Designing a nanobody against RidA

The target is the enamine deaminase RidA: MTVTFHNPPAVPPPPAAYSNLAEIDLGGARLLVLAGQIALDHDGALVGGNDMRAQTQQVFEAIGALLADRGATFTDVVNIRTYLTDMSRLREYGEVRARYLANALPTSTTVEVSRLFRPGALLEVDITAVVQGTD

The starting nanobody, with residues numbered sequentially along each chain: QVQLQESGGGLVQPGGSLRLSCAASGRISRIYRMSWFRQAPGKEREFVATAYWISGVTFYADSVQGRFTVSRDNAKNTVYLQMNSLKPEDTAVYYCAIALRPSREDEYDYWGQGTQVTVSS

Predicted structure:
């Protein structure tokens, strides 16, 4: 069993002592654990304004980029956790999430929180994915 | 500042195929996504397909799912639309659109002039 940590260049590096992605090699499969993502652009600026759909789209684009760096897609996601600052915006979030997950049916937790790390962030999402090993 | 040039349109019989391309040129440091829209005579312009540049994620309108494939060539700043199993209702002017930064999914920075696709016997 081998554990490696990665900060793929497709998303901003962490501002503190952690990694955007951990990969655990289990021999016949790889477990991917992603740090929570908020709606940051390539330069680390918050984007999407006060628009839940726009922020959710950017969050899922960042997750998609992290997955792609490790040869994974959204079909490999087995767990998703979502932290919203306003649960009344759940439908807007859910519509965008459904487009990205498509036919995937991961385990899911969604909660409301009083604040996120970055002011103006409407949501944060983390995921766990499992990718079959290379034969 | 950015120019979009569509090509590949034409006349084709039902069941046929066409491949559209759209090349982006000008001052481009980064592409966020490129998309295809279409507008038939007397109808509103409608979404067809999108390719996100970094993640590689693609999305399609229900009416074209399974028949059309969008793809991209990062080196050429070009998006493609492979259209298979074409139907008369696919007849429209097809437009390319580009977003250069994260934005709402209905927001685009530049649009092409369009290319005509006609499906008829």
């Amino acid at each position: 069993m081998t554990v490696t940590f990665h900060n793929p260049p497709a998303v901003p590096p962490p501002p503190a002592a952690y990694s955007n992605l951990a990969e655990i090699d289990l021999g016949g499969a790889r477990l991917l654990v992603l740090a929570g993502q908020i709606a940051l652009d390539h330069d680390g600026a918050l984007v999407g304004g006060n628009d839940m759909r726009a922020q959710t789209q950017q969050v899922f684009e960042a997750i998609g980029a992290l997955l792609a760096d490790r040869g994974a897609t959204f079909t490999d996601v087995v767990n998703i956790r979502t932290y919203l600052t306003d649960m009344s915006r759940l439908r807007e979030y859910g519509e965008v999430r459904a487009r990205y997950l498509a036919n995937a049916l991961p385990t899911s937790t969604t909660v409301e929180v009083s604040r996120l790390f970055r002011p103006g962030a409407l949501l944060e999402v983390d995921i766990t994915a499992v990718v079959q090993g290379t034969d | 500042q950015v120019q979009l040039q569509e090509s590949g349109g034409g006349l084709v019989q039902p069941g046929g195929s066409l491949r559209l391309s759209c090349a982006a040129s000008g001052r481009i440091s980064r592409i966020y996504r490129m998309s295809w829209f279409r507008q038939a005579p007397g109808k509103e312009r409608e979404f067809v397909a999108t390719a996100y540049w970094i993640s590689g994620v693609t999305f399609y309108a229900d009416s074209v799912q399974g028949r059309f494939t969008v793809s991209r060539d990062n080196a050429k700043n070009t998006v493609y639309l492979q259209m298979n199993s074409l139907k008369p209702e696919d007849t429209a002017v097809y437009y390319c659109a580009i977003a250069l930064r994260p934005s709402r999914e209905d927001e685009y920075d530049y649009w092409g002039q369009g290319t005509q696709v006609t499906v008829s016997s």

Every structure and binding outcome here comes from prediction rather than measurement.

Round 1. Problem: The nanobody's Ser55, in CDR2, hydrogen-bonds to RidA's Glu61 and rests against its Gly64. What does alanine in place of Ser55 do? Solution: It is predicted to impair binding greatly, and no reliable complex emerges. Alanine lacks serine's hydroxyl, so the lost bond to the glutamate is the likely cause.

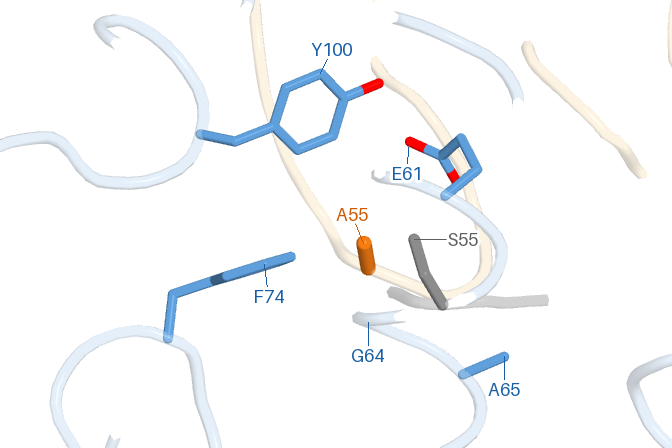
Alanine in place of Ser55 near RidA's Glu61 and Gly64, with the old side chain gray, the new one orange and target residues blue. Each close-up shows one of several predicted models, with close polar atoms joined by dashes; the description keeps to bonds found in a majority of the models.

Round 2. Problem: Pro102, in CDR3, lies against the target's Val47 and Gln58. How does valine in place of Pro102 fare? Solution: The replacement is predicted to improve binding and is carried forward. Valine keeps the same partners, while the nanobody's Ser55 gains packing against RidA's Glu61 and its Arg104 nears the like-charged target Arg53. These contacts do not clearly explain the gain; a compact, greasy side chain without proline's backbone constraint may simply settle better.

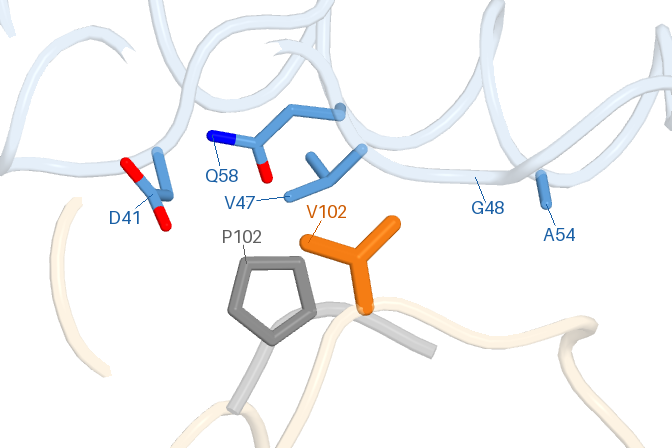
Valine in place of Pro102, with target Val47 and Gln58.

Round 3. Problem: CDR3's Glu105, which began in a salt bridge with RidA's Arg99, now just packs against it. What about tyrosine in place of Glu105? Solution: A large impairment of binding is predicted, with no dependable pose. Losing a negative charge beside the arginine, or adding bulk, may be costly in this version of the nanobody.

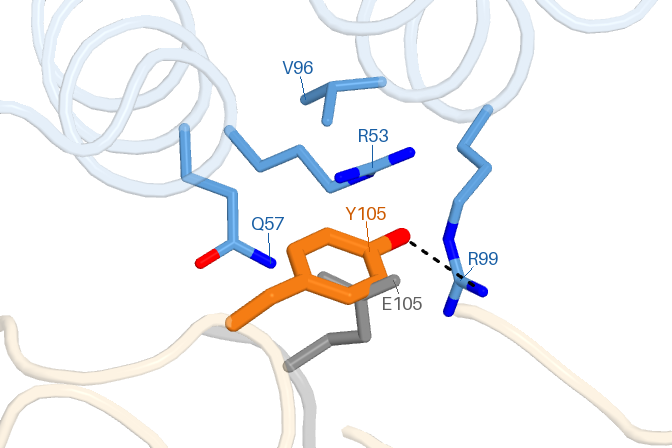
Tyrosine in place of Glu105, with target Arg53, Gln57, Val96 and Arg99.

Round 4. Problem: In CDR2, Tyr52 hydrogen-bonds to RidA's Gln57 and packs against that residue and Glu61, while Ile54 grazes the target's Ala10, Glu61 and Ala65. What follows from phenylalanine in place of Tyr52, proline in place of Ile54 and, again, tyrosine in place of Glu105? Solution: The trio is predicted to impair binding severely, leaving the placement uncertain. Proline could distort CDR2, but the tyrosine already fares badly alone.

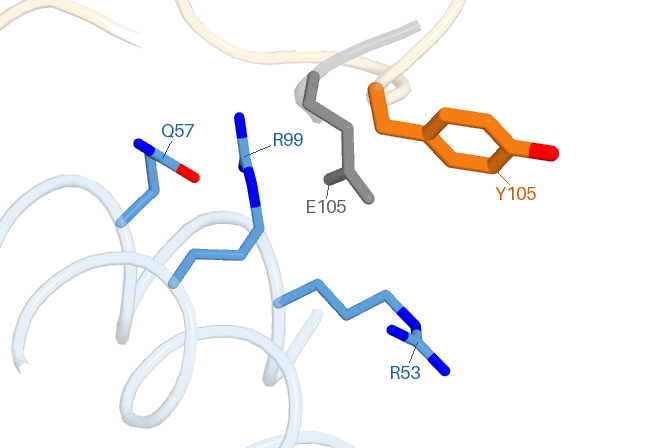
Tyrosine in place of Glu105, with target Arg53, Gln57 and Arg99.

Round 5. Problem: CDR1's Tyr32 hydrogen-bonds to RidA's Gln58 and leans on its Gln57 and Glu61; CDR2's Phe59 lies against the target's Arg99 and Tyr100. What happens with leucine in place of Tyr32, serine in place of Phe59 and tyrosine in place of Ser55, which holds target Glu61? Solution: Together they are predicted to impair binding heavily, and no credible complex forms. Two packing rings vanish and a large one enters a small space; any of these could be responsible.

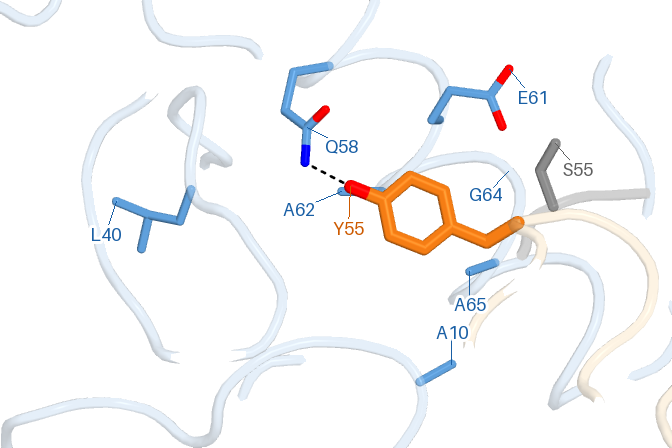
Tyrosine in place of Ser55, with target Glu61, Gly64 and Ala65.

Round 6. Problem: The nanobody's Val102 sits against RidA's Val47 and Gln58. What is the effect of leucine in place of Val102? Solution: Leucine is predicted to impair binding, so valine stays. The nanobody shifts: Leu102 meets the target's Val11, Asp41, Gln58 and Ala62 and makes a backbone hydrogen bond with its His42, while CDR2's Ser55 loses its packing on target Glu61 and Gly64. The longer side chain probably cannot fit the original niche.

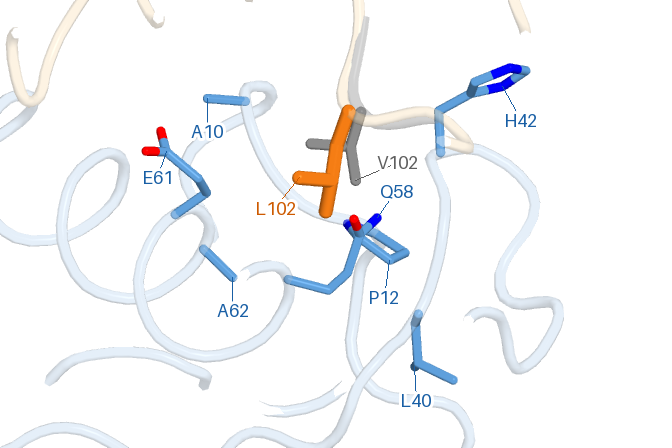
Leucine in place of Val102, with target His42, Gln58 and Ala62.

Round 7. Problem: The nanobody's Tyr52 covers RidA's helical Gln57 and Glu61, hydrogen-bonding to the former. How does tryptophan in place of Tyr52 perform? Solution: It is predicted to impair binding sharply, with no trustworthy pose. The double ring may be too wide for this spot.

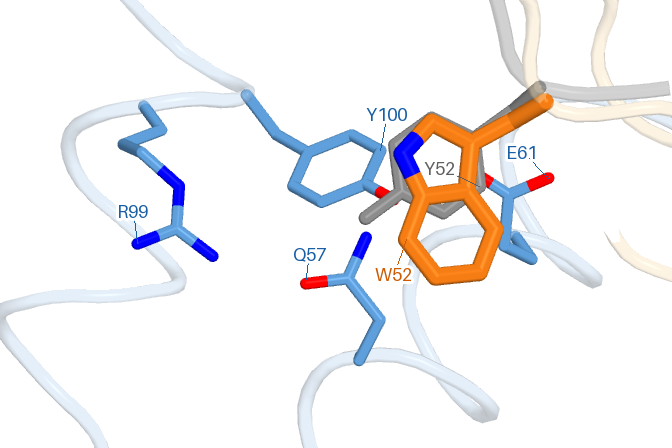
Tryptophan in place of Tyr52, with target Gln57 and Glu61.

Round 8. Problem: CDR1's Arg33 has no lasting contact with RidA, whereas Tyr52 touches target Gln57 and Glu61, and Glu105 touches target Arg99. What comes of glutamine in place of Arg33, phenylalanine in place of Tyr52 and tyrosine in place of Glu105? Solution: The combination is predicted to improve binding greatly and becomes the best design so far. Tyr105 packs against RidA's Arg53, Ala54, Gln57 and Val96, hydrogen-bonds to its Arg99 and makes a backbone hydrogen bond to its Asp51. Phe52 keeps the old packing, Gln33 brushes target Gln57, and the nanobody's Tyr32 gains a hydrogen bond to that same residue. CDR3's Arg104 no longer sits near target Arg53. Since Tyr105 fares badly in rounds 3 and 4, its surroundings seem to matter. Removing Arg33 might make room or ease charge repulsion, but no single replacement can claim the gain.

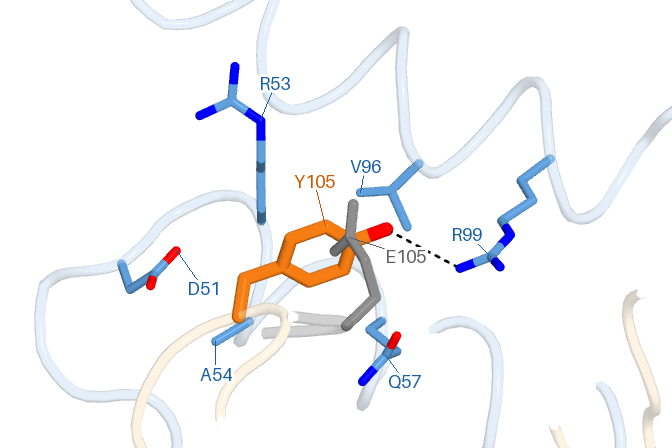
Tyrosine in place of Glu105, with target Asp51, Arg53, Ala54, Gln57, Val96 and Arg99.

Round 9. Problem: The nanobody's Tyr32 bonds to RidA's Gln57 and Gln58, its Ser55 to Glu61, and its Val102 packs against Val47 and Gln58. What do glutamine in place of Tyr32, arginine in place of Ser55 and tyrosine in place of Val102 do? Solution: They are predicted to impair binding badly, and the pose becomes unreliable. A ring is lost and two small side chains grow, so crowding and lost packing are both plausible.

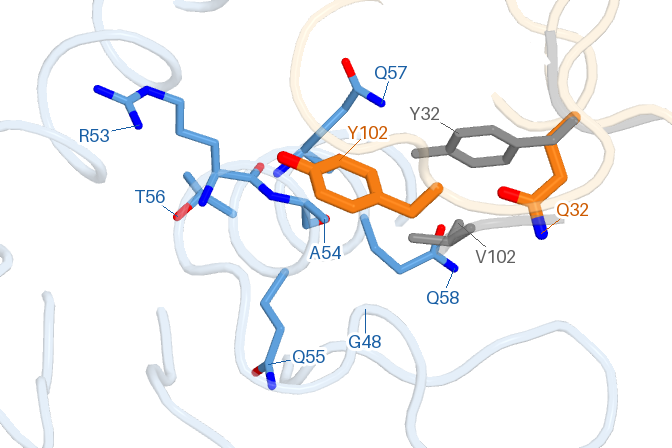
Tyrosine in place of Val102 and glutamine in place of Tyr32, with target Ala54, Gln57 and Gln58.

Round 10. Problem: The nanobody's Tyr105 packs between two RidA helices and hydrogen-bonds to target Arg99. What changes with phenylalanine in place of Tyr105? Solution: This is predicted to impair binding. The ring keeps all its packing and the backbone still bonds to target Asp51, but the bond to Arg99 disappears, suggesting that the hydroxyl itself contributes.

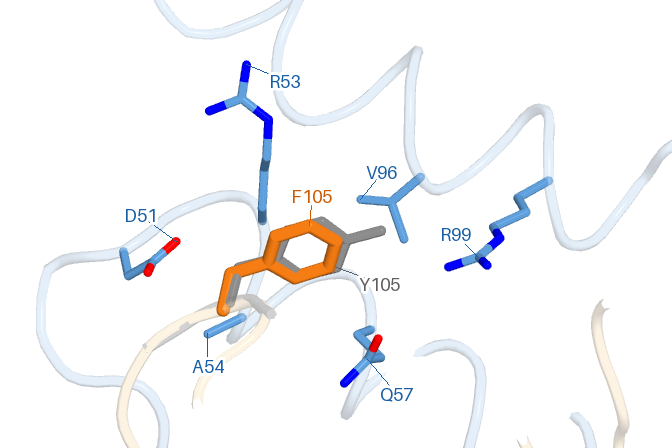
Phenylalanine in place of Tyr105, with target Asp51, Val96 and Arg99.

Round 11. Problem: CDR3's Ser103 skims RidA's Gly48, Gly49, Asp51 and Ala54, while CDR2's Ser55 holds target Glu61 and Phe59 lies on target Arg99 and Tyr100. What about glycine in place of Ser55, tryptophan in place of Phe59 and arginine in place of Ser103? Solution: The set is predicted to impair binding strongly, with no convincing complex. Losing the hydroxyl at 55 could suffice, as round 1 suggests, so the other replacements remain unjudged.

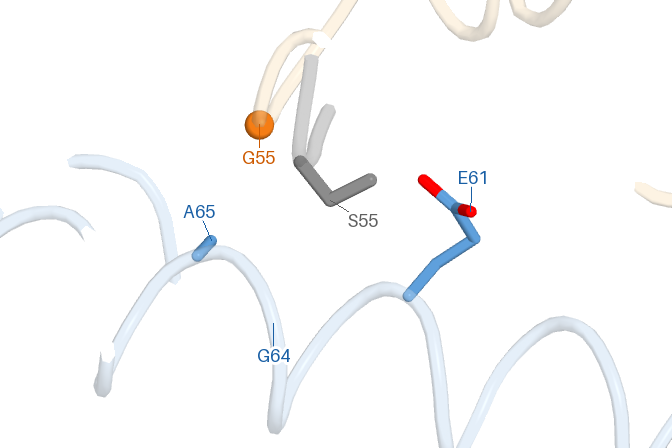
Glycine in place of Ser55, with target Glu61, Gly64 and Ala65.

Round 12. Problem: CDR2's Thr50 only grazes RidA's Arg99, whereas Ser55 and Tyr105 hydrogen-bond to target Glu61 and Arg99, respectively. How do proline in place of Thr50, glycine in place of Ser55 and isoleucine in place of Tyr105 fare? Solution: Again a large impairment of binding is predicted, without a dependable pose. Two bonding hydroxyls go at once, and proline may also strain the backbone.

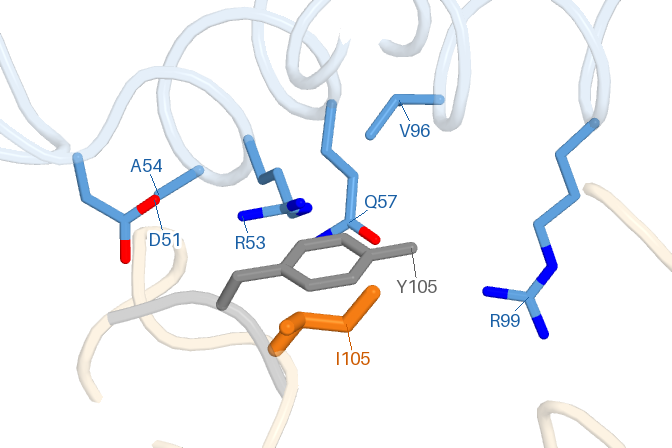
Isoleucine in place of Tyr105, with target Arg53, Val96 and Arg99.

Round 13. Problem: The nanobody's Phe52 rests on RidA's Gln57 and Glu61. What does asparagine in place of Phe52 bring? Solution: It is predicted to impair binding greatly, and no reliable placement is found. Although both target residues are polar, their side chains have carbon stems that a flat ring probably covers better than a short amide.

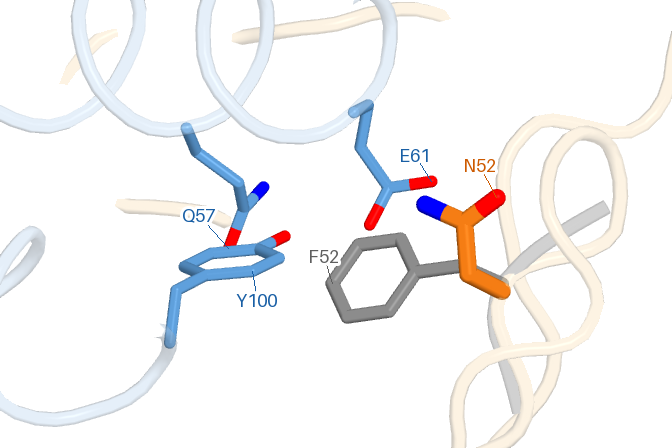
Asparagine in place of Phe52, with target Gln57, Glu61 and Tyr100.

Round 14. Problem: The nanobody's Tyr105 spans RidA's Arg53, Ala54, Gln57, Val96 and Arg99. What happens with serine in place of Tyr105? Solution: Serine is predicted to impair binding severely. It makes no lasting target contact, and the nanobody's Tyr32 loses its bond to target Gln58. A hydroxyl seems of little use without the ring to fill the space and carry it to the arginine.

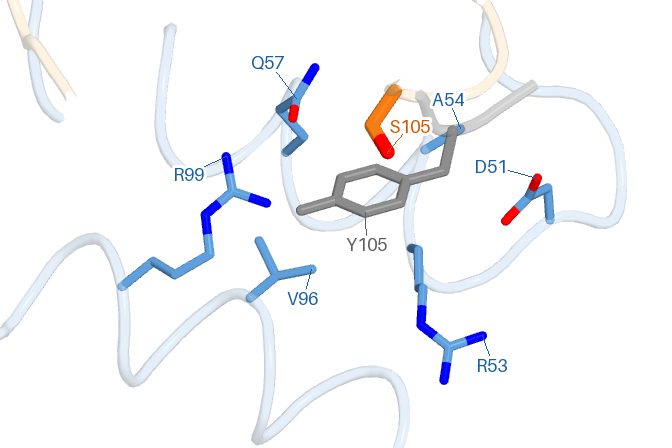
Serine in place of Tyr105, with target Arg53, Gln57, Val96 and Arg99.

Round 15. Problem: CDR1's Arg30 hydrogen-bonds to RidA's His42 and forms a salt bridge with its Asp43; CDR2's Phe52 and Ser55 both touch target Glu61. What results from lysine in place of Arg30, leucine in place of Phe52 and isoleucine in place of Ser55? Solution: These are predicted to impair binding heavily, leaving no credible pose. Lysine keeps the charge, so the lost ring and hydroxyl are likelier causes, though none is isolated.

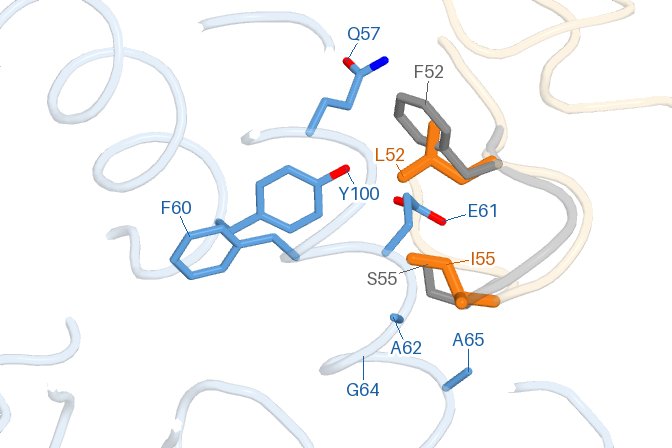
Isoleucine in place of Ser55 and leucine in place of Phe52, with target Gln57, Glu61 and Gly64.

Round 16. Problem: The nanobody's Ser55 bonds to RidA's Glu61 through both backbone and side chain, close against target Gly64. How does arginine in place of Ser55 do alone? Solution: It is predicted to impair binding sharply, and the complex is uncertain. Its charge complements the glutamate, but it is probably too long for a position so near the helix.

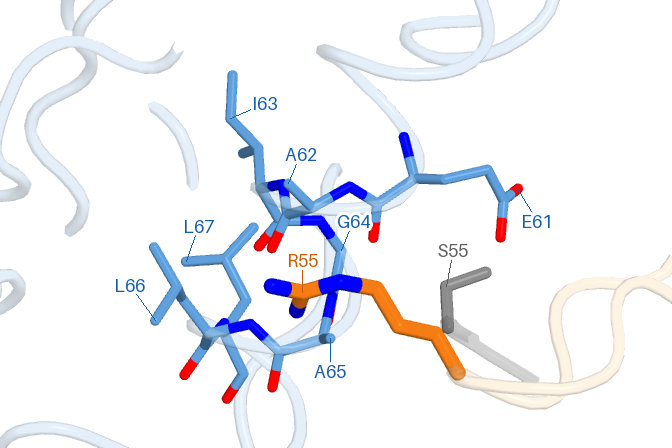
Arginine in place of Ser55, with target Glu61, Gly64 and Ala65.

Round 17. Problem: The nanobody's Tyr105 reaches RidA's Asp51 with its backbone and Arg99 with its side chain. What follows from glycine in place of Tyr105? Solution: Glycine is predicted to impair binding greatly, with no trustworthy pose. It removes all the side-chain packing and may loosen CDR3 too.

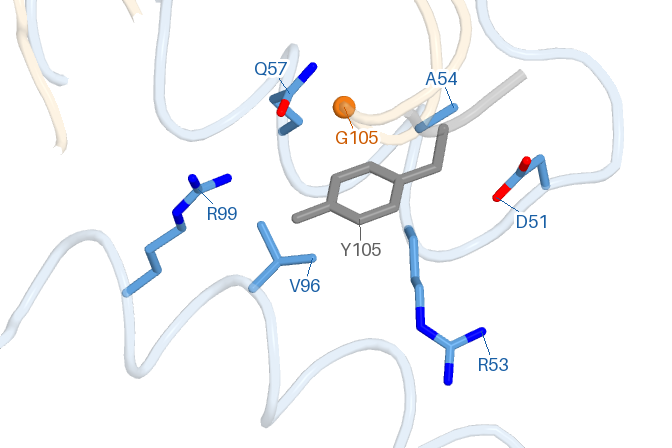
Glycine in place of Tyr105, with target Asp51, Arg53 and Arg99.

Round 18. Problem: The nanobody's Phe52 covers RidA's Gln57 and Glu61, its Phe59 meets Arg99 and Tyr100, and its Ser103 skims the loop around Gly48. What about alanine in place of Phe52, isoleucine in place of Phe59 and threonine in place of Ser103? Solution: The three are predicted to impair binding badly. Ile59 keeps its partners and Thr103 remains peripheral, but Ala52 scarcely reaches target Glu61. The missing ring at 52 is the likeliest cause, consistent with round 13.

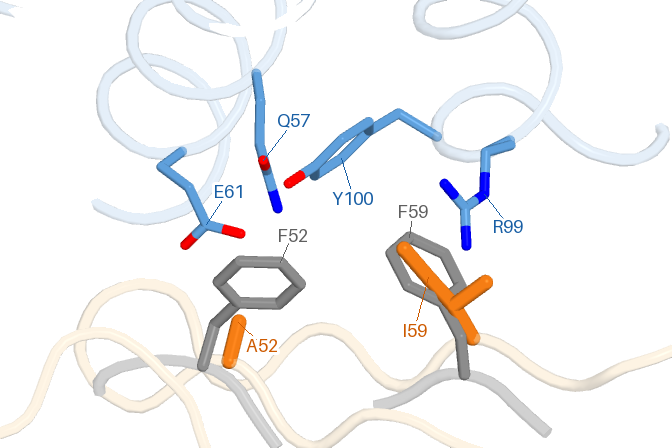
Isoleucine in place of Phe59 and alanine in place of Phe52, with target Gln57, Glu61, Arg99 and Tyr100.

The best design overall comes from round 8. It carries Gln33, Phe52, Val102 and Tyr105, has a confidently modelled interface and is predicted to bind far better than the start.

Its sequence is: QVQLQESGGGLVQPGGSLRLSCAASGRISRIYQMSWFRQAPGKEREFVATAFWISGVTFYADSVQGRFTVSRDNAKNTVYLQMNSLKPEDTAVYYCAIALRVSRYDEYDYWGQGTQVTVSS

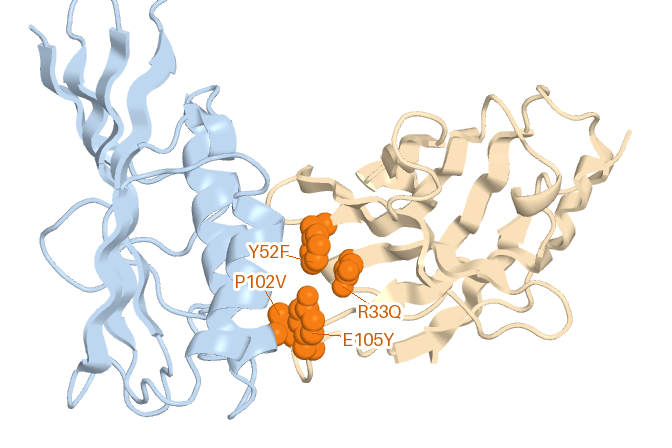
The final complex, with RidA pale blue, the nanobody pale orange and the side chains that differ from the start as orange spheres.

What does RidA want from a binder? The predictions favor covering the helix that bears its Gln57, Gln58 and Glu61. On the nanobody, that means a single aromatic ring at 52, a small hydroxyl-bearing serine at 55 for target Glu61, and a compact valine at 102 against target Val47. At 105 they favor tyrosine, with its ring between the helices and its hydroxyl on target Arg99, but only as seen alongside Gln33 and Phe52. The nanobody's Arg30, Tyr32 and Phe59 complete the modelled interface, though none is varied alone. The predictions argue against replacing Ser55, putting tryptophan or a small residue at 52, lengthening the side chain at 102, or stripping the ring or hydroxyl from Tyr105.